The target is a protein often found in actinomycetes, where its gene clusters with those for signal peptidase and/or RNase HII; the sequence used here may be one domain of it. Its binding site spans a helical face bearing aromatic and charged side chains, along with neighbouring strands and loops.

Target sequence: MSAEDLENYETDMELQLYREYRDVVGLFTYVVETERRFYLANHVDLQARSADGEVYFDLTLQDAWVWDVYRSARFVKNVRVITFKDVNVEELAKSDDLELLKASDLGNDLGN

The binder was a nanobody, numbered here sequentially along the chain rather than by an antibody scheme.

Starting sequence: QVQLVESGGGLVQPGGSLRLSCAASGSGFVVLEMGWYRQAPGEQRESVASMDIDGIIYYADSVKGRFTISRDNAKNTVALQMNSLKPEDTAVYYCHALVGRRGILRHYWGQGTQVTVSS

Every complex was modelled, so both the structures and the binding outcomes are predictions rather than measurements.

At the outset, the nanobody's CDR1 and CDR2 gathered around target Y18, with acidic CDR2 residues facing target R19 and R22. CDR3 reached target E10, E14, F38 and W67. Each candidate was made from the parent sequence, the best design up to that point.

## Candidate 1: I56D

The I56D variant was predicted to bind on par with the parent sequence. In CDR2, isoleucine had rested against target R22; aspartate formed a salt bridge with it, and the pose shifted. The new charge pair perhaps only repaid the lost packing and the cost of desolvation. The swap was not kept.

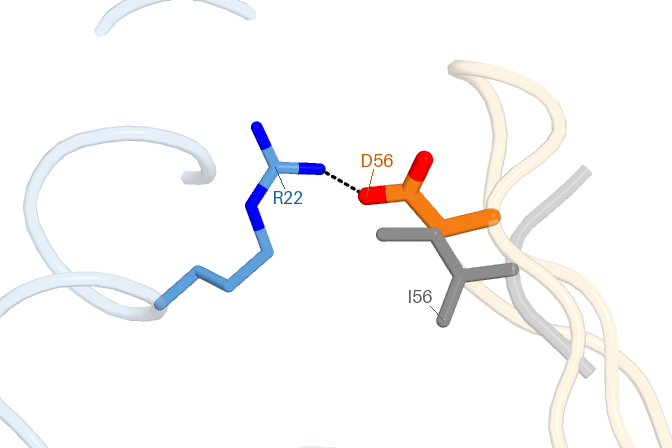
I56D beside target R22, with the old side chain gray, the new one orange and target residues blue, as in all the close-ups. The close-ups each come from a single predicted structure, whose polar contacts are dashed; the description keeps to bonds found in a majority of the models.

## Candidate 2: L32I/G100N

Given L32I/G100N, the binder was expected to bind worse. CDR1 L32 had lain against target Y18 and W67, while CDR3 G100 grazed target E14. The variant could not be placed reliably. Branching near the backbone at 32 or added bulk at 100 may have spoiled the fit, and neither was retained.

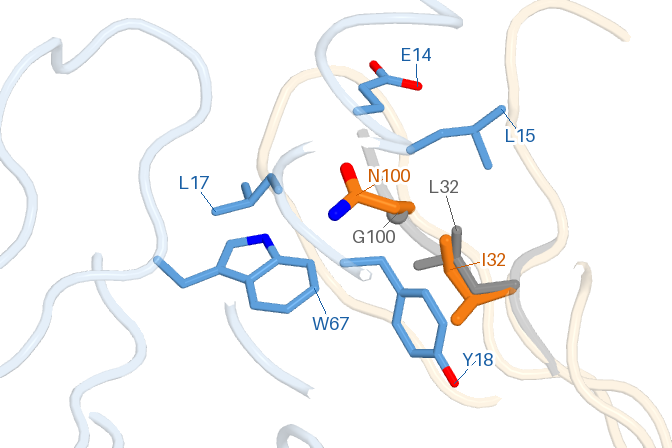
L32I/G100N with target E14, L15, L17, Y18 and W67.

## Candidate 3: D52L

Modelled binding of the D52L variant was severely impaired. CDR2 D52 had packed against target Y18, hydrogen-bonded to it and formed a salt bridge with target R22. Leucine is similar in size but can make neither polar interaction, which probably explains why no convincing pose emerged. The parent sequence stayed.

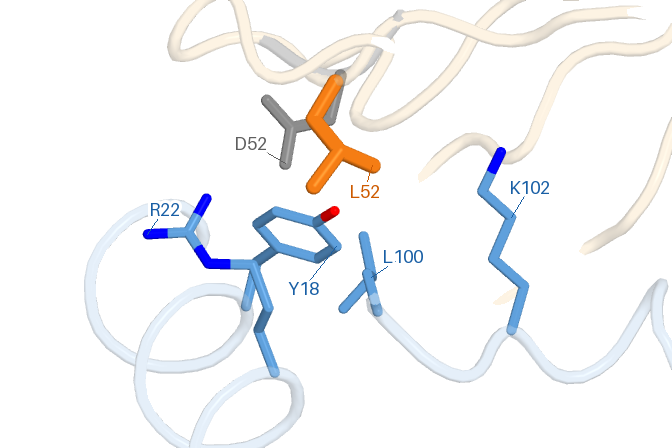
D52L laid onto the parent pose, with target Y18, R22, L100 and K102.

## Candidate 4: D52I

With D52I, the predicted complex was much less stable. Isoleucine likewise removed the carboxylate serving target Y18 and R22, and left no trustworthy pose. That differently shaped hydrophobes fared alike suggested that the missing polar chemistry was the problem. Aspartate remained.

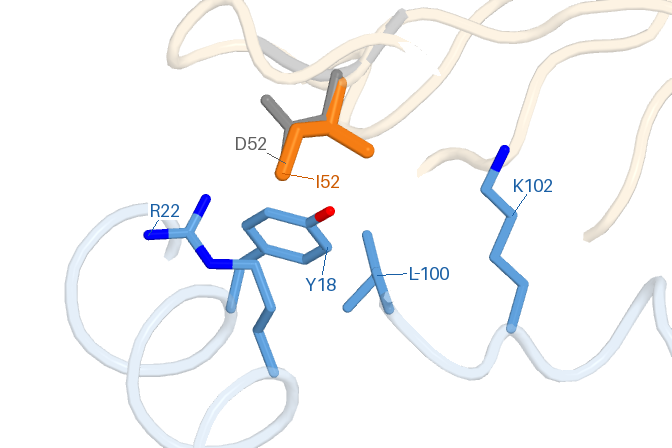
D52I laid onto the parent pose, with target Y18, R22, L100 and K102.

## Candidate 5: D54S/L105W

Applied to the parent sequence, D54S/L105W strongly disfavored computed binding. CDR2 D54 had paired with target R19 and R22, and CDR3 L105 had nestled against target F38 and W67. The variant had no dependable pose. Serine gave up the charge and tryptophan may have crowded the aromatics, so either could have been responsible. Both were dropped.

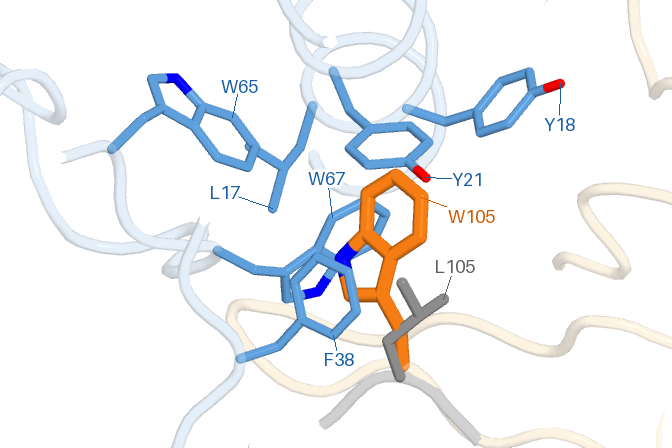
L105W laid onto the parent pose, with target L17, Y18, Y21, F38, W65 and W67.

## Candidate 6: S50Y/L105Q

Against the parent sequence, S50Y/L105Q was predicted to be weaker. CDR2 S50 had made no consistent target contact, whereas L105 had sat against target F38 and W67. The variant's placement was uncertain. A polar amide may have suited those rings poorly, though the bulky tyrosine could also have interfered. The pair was discarded.

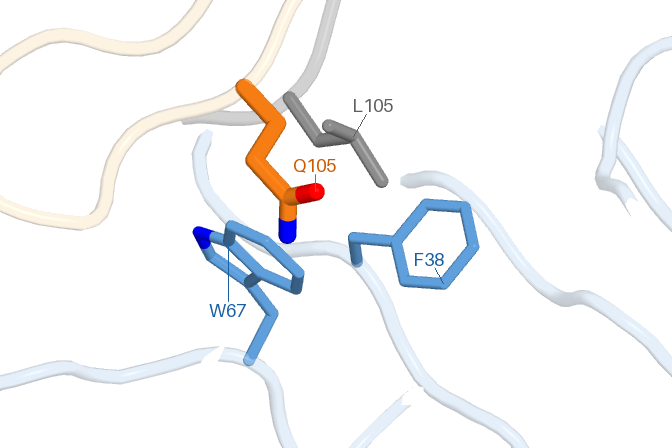
L105Q laid onto the parent pose, with target F38 and W67.

## Candidate 7: R102A/H107L

The R102A/H107L variant was expected to bind more strongly than the parent sequence. In CDR3, R102 had made a salt bridge to target E10 and a backbone hydrogen bond to target E14; alanine only brushed E14. Position 107 left target S104, and as leucine it packed against target F38 and hydrogen-bonded through its backbone to target E33.

The pose shifted: binder L98 settled on target Y21 and F38, binder Y58 met target L98, and binder V30 left target T11. Better hydrophobic packing plausibly outweighed the lost salt bridge, although neither swap could be credited alone. This became the parent sequence.

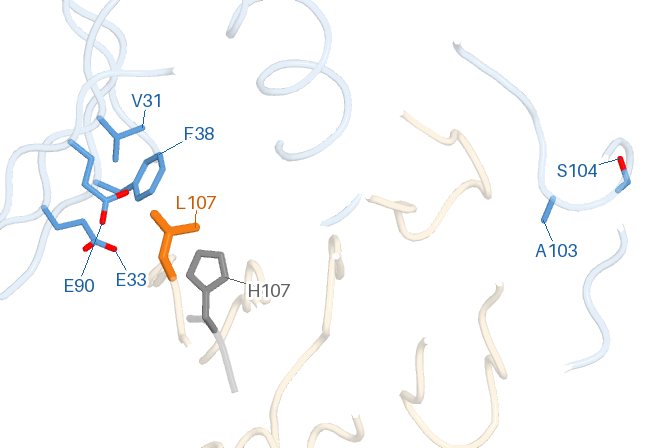
H107L with target V31, E33, F38, E90, A103 and S104.

## Candidate 8: L32F/I104R

Given L32F/I104R, the binder was predicted to bind better. Phenylalanine kept leucine's contacts with target Y18 and W67 and extended to target E14 and L15, apparently covering the helix more fully. In CDR3, I104 had skimmed target R36 and W67; arginine lay along R36 and hydrogen-bonded to the backbone of target E35.

As the pose adjusted, binder G103 lost a backbone hydrogen bond to target E14, and binder R106 lost its bonds to the backbone of target T34 and E35. Both swaps were carried forward, their separate contributions unresolved.

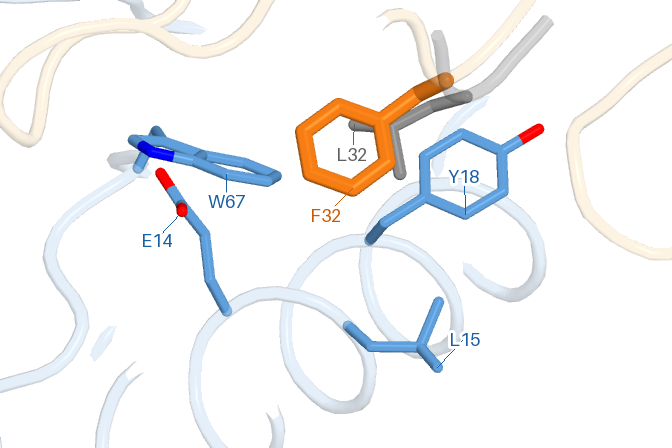
L32F with target E14, L15, Y18 and W67.

## Candidate 9: G28R

Modelled binding of the G28R variant was essentially unchanged. The CDR1 glycine had no stable target contact, while arginine reached target E7 in a shifted pose. Salt bridges at the rim compete with water, which may be why this one added nothing evident. Glycine stayed.

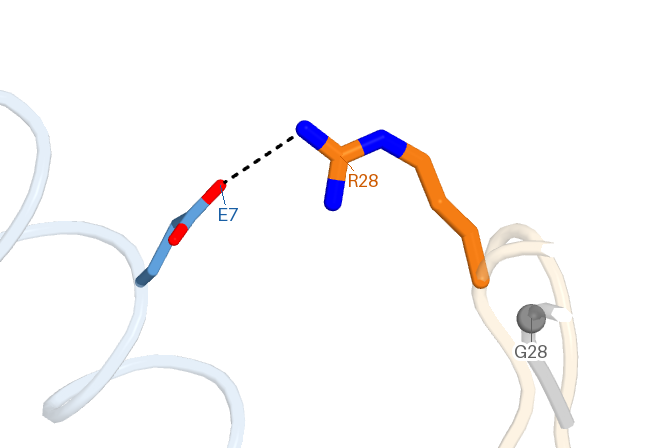
G28R with target E7.

## Candidate 10: Y59I/L98F

With Y59I/L98F, the computed complex was far less stable. CDR2 position 59 made no lasting target contact either way. CDR3 L98 had touched target Y18, Y21 and F38, but phenylalanine kept only Y21. The pose moved, and binder G103 regained its backbone bond to target E14. The ring probably fitted this recess poorly, although an indirect effect of Y59I was possible. Neither was kept.

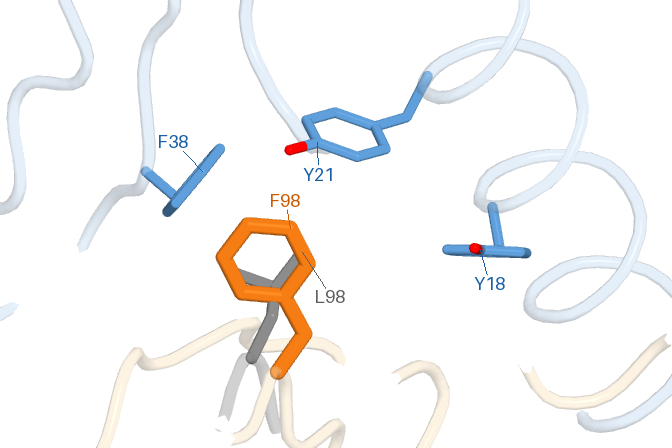
L98F with target Y18, Y21 and F38.

## Candidate 11: G103Q/L105W

In the model, G103Q/L105W strongly disfavored binding. CDR3 G103 had only grazed target E14 and W67. Glutamine made a backbone hydrogen bond to E14, bonded to target D68 and packed along D68, V69 and Y70. Tryptophan, like L105, contacted target F38 and W67. The added contacts did not explain the outcome, but the binder adopted a different pose, perhaps because the original could not accommodate the bulk. Both swaps were set aside.

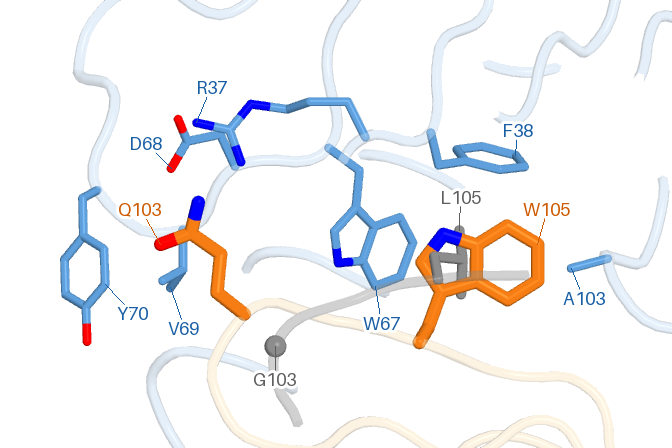
G103Q/L105W with target R37, F38, W67, D68, V69, Y70 and A103.

## Candidate 12: G100S

Against the parent sequence, G100S was predicted to be stronger. Glycine had scarcely reached target E14, whereas serine hydrogen-bonded to it, with a shift in pose. A small hydroxyl seemed well matched to this carboxylate; the larger asparagine had been tried only alongside L32I, in another background. G100S joined the parent sequence.

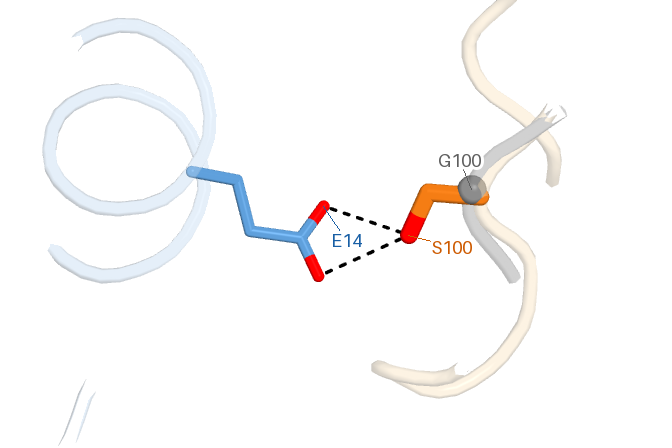
G100S with target E14.

## Candidate 13: F32L/R104Y

The F32L/R104Y variant was expected to bind more weakly than the parent sequence. Leucine held target Y18 and W67 but released E14 and L15. Tyrosine still lay against target R36 and removed the close approach of like charges, but lost the bond to the target's E35 backbone. Binder E33 also left target Y18, while binder R106 bonded to the backbone of target R37. Either swap could have been costly, and neither was adopted.

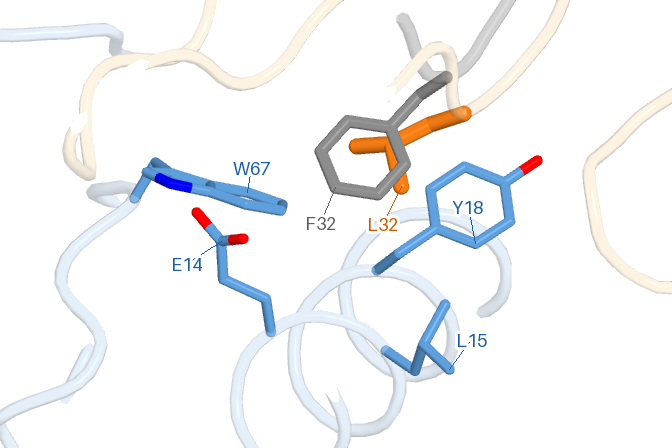
F32L with target E14, L15, Y18 and W67.

## Candidate 14: L105T

Given L105T, the binder was predicted to bind worse. Threonine stayed against target W67 and hydrogen-bonded to it, but no longer reached target F38. Binder L98 picked up W67, and binder E33 lost target Y18. The hydrogen bond was apparently a poor exchange for a hydrophobe spanning both rings, so leucine remained.

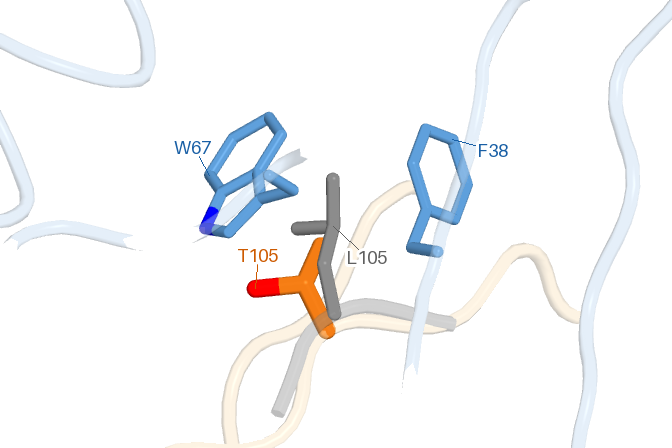
L105T with target F38 and W67.

## Candidate 15: E33S/I56L

Computed binding of the E33S/I56L variant was about unchanged. CDR1 E33 had packed against and hydrogen-bonded to target Y18, which serine hardly reached. Leucine kept target R22 and added target L100 and K102, and in the shifted pose binder D61 met target D97. Gains and losses may have cancelled, or both may have been minor. The parent sequence stood.

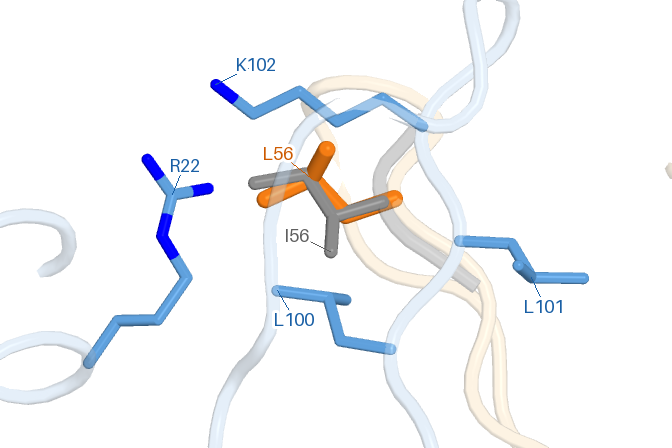
I56L with target R22, L100, L101 and K102, the old binder laid onto the new pose.

## Candidate 16: F32L

With F32L alone, the modelled complex was less stable. Leucine again retained target Y18 and W67 while giving up E14 and L15, and binder E33 again lost Y18. This isolated the value of phenylalanine, probably its broader coverage of the helix, and showed that R104Y was not needed to explain candidate 13. F32 was kept.

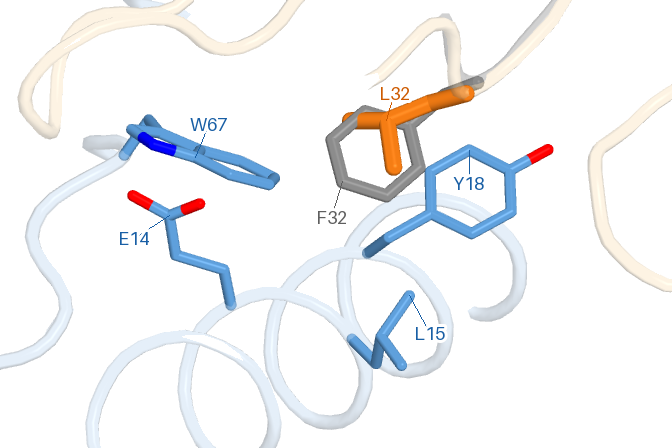
F32L with target E14, L15, Y18 and W67.

## Candidate 17: I56V

Applied to the parent sequence, I56V was predicted to be binding-neutral. The shorter valine retained only a glancing contact with target R22, and binder E33 lost its hydrogen bond and packing with target Y18. Neither interaction therefore seemed to contribute much. Isoleucine stayed.

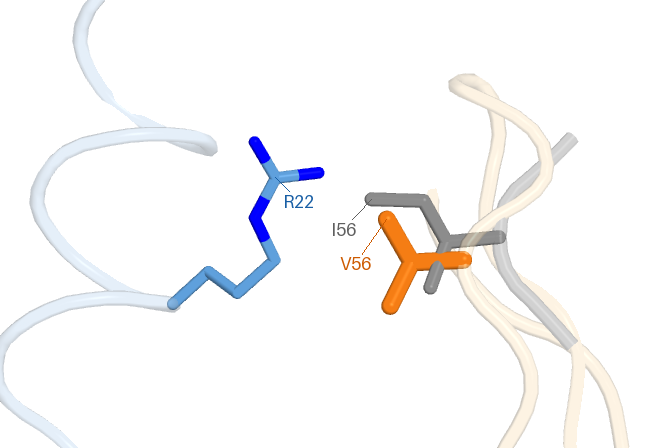
I56V with target R22.

## Candidate 18: F32G/L98Y

Against the parent sequence, F32G/L98Y was computed to be much weaker. Glycine removed the ring covering target E14, L15, Y18 and W67, while tyrosine put a larger, more polar group where leucine had fitted against target Y18, Y21 and F38. No reliable pose emerged, and the blame could not be divided. Both were rejected.

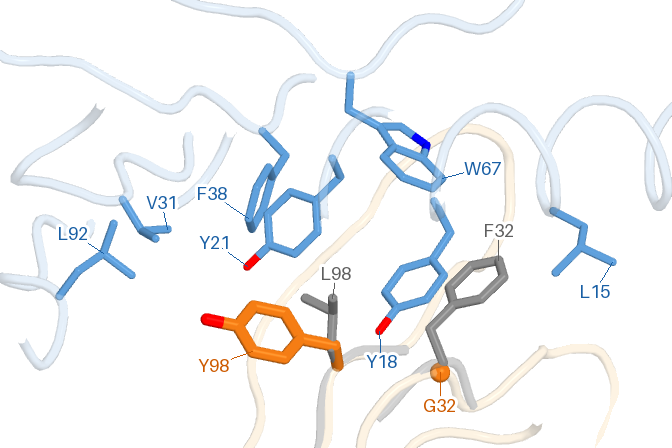
F32G/L98Y laid onto the parent pose, with target L15, Y18, Y21, V31, F38, W67 and L92.

## The resulting design

The best design was candidate 12, carrying L32F/G100S/R102A/I104R/H107L. Its interface was modelled with confidence, and it was predicted to bind far better than the starting nanobody.

Final sequence: QVQLVESGGGLVQPGGSLRLSCAASGSGFVVFEMGWYRQAPGEQRESVASMDIDGIIYYADSVKGRFTISRDNAKNTVALQMNSLKPEDTAVYYCHALVSRAGRLRLYWGQGTQVTVSS

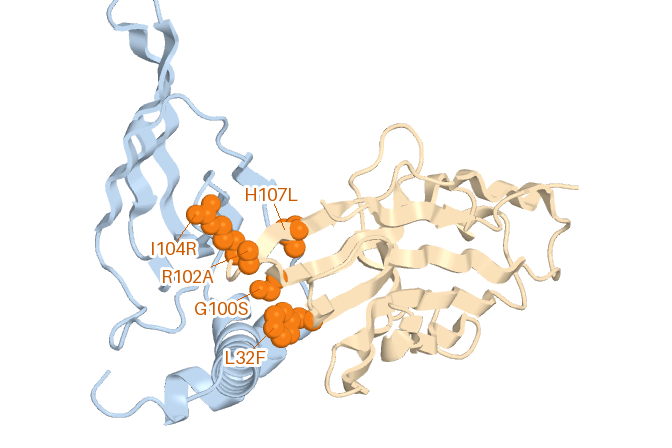
The whole final complex, with the target pale blue, the binder pale orange and side chains that differ from the start as orange spheres.

## What the target wants

The predictions favored close hydrophobic packing on target Y18, Y21, F38 and W67. That meant phenylalanine at binder position 32, leucine at 98 and 105, and I53 against target L15 and Y18, though I53 was never varied. They also favored a carboxylate at binder 52 for target Y18 and R22, and a small hydroxyl at 100 for target E14. Binder D54 complemented target R19 and R22, but was never tested alone.

Farther along, binder R104 bonded to the target's E35 backbone, L107 met target V31 and E33, and framework W109 hydrogen-bonded to target E90. R104 and L107 arrived in paired swaps, so their individual worth remained uncertain. Binder position 56 was tolerant, and the contact from binder E33 appeared dispensable.

The models argued against hydrophobes at binder 52, shrinking 32 and threonine at 105. Aromatics at 98 or 105 and glutamine at 105 also fared poorly, though always with another swap. Extra salt bridges at the rim brought no predicted gain; a good fit against the target's aromatic patch seemed to matter more.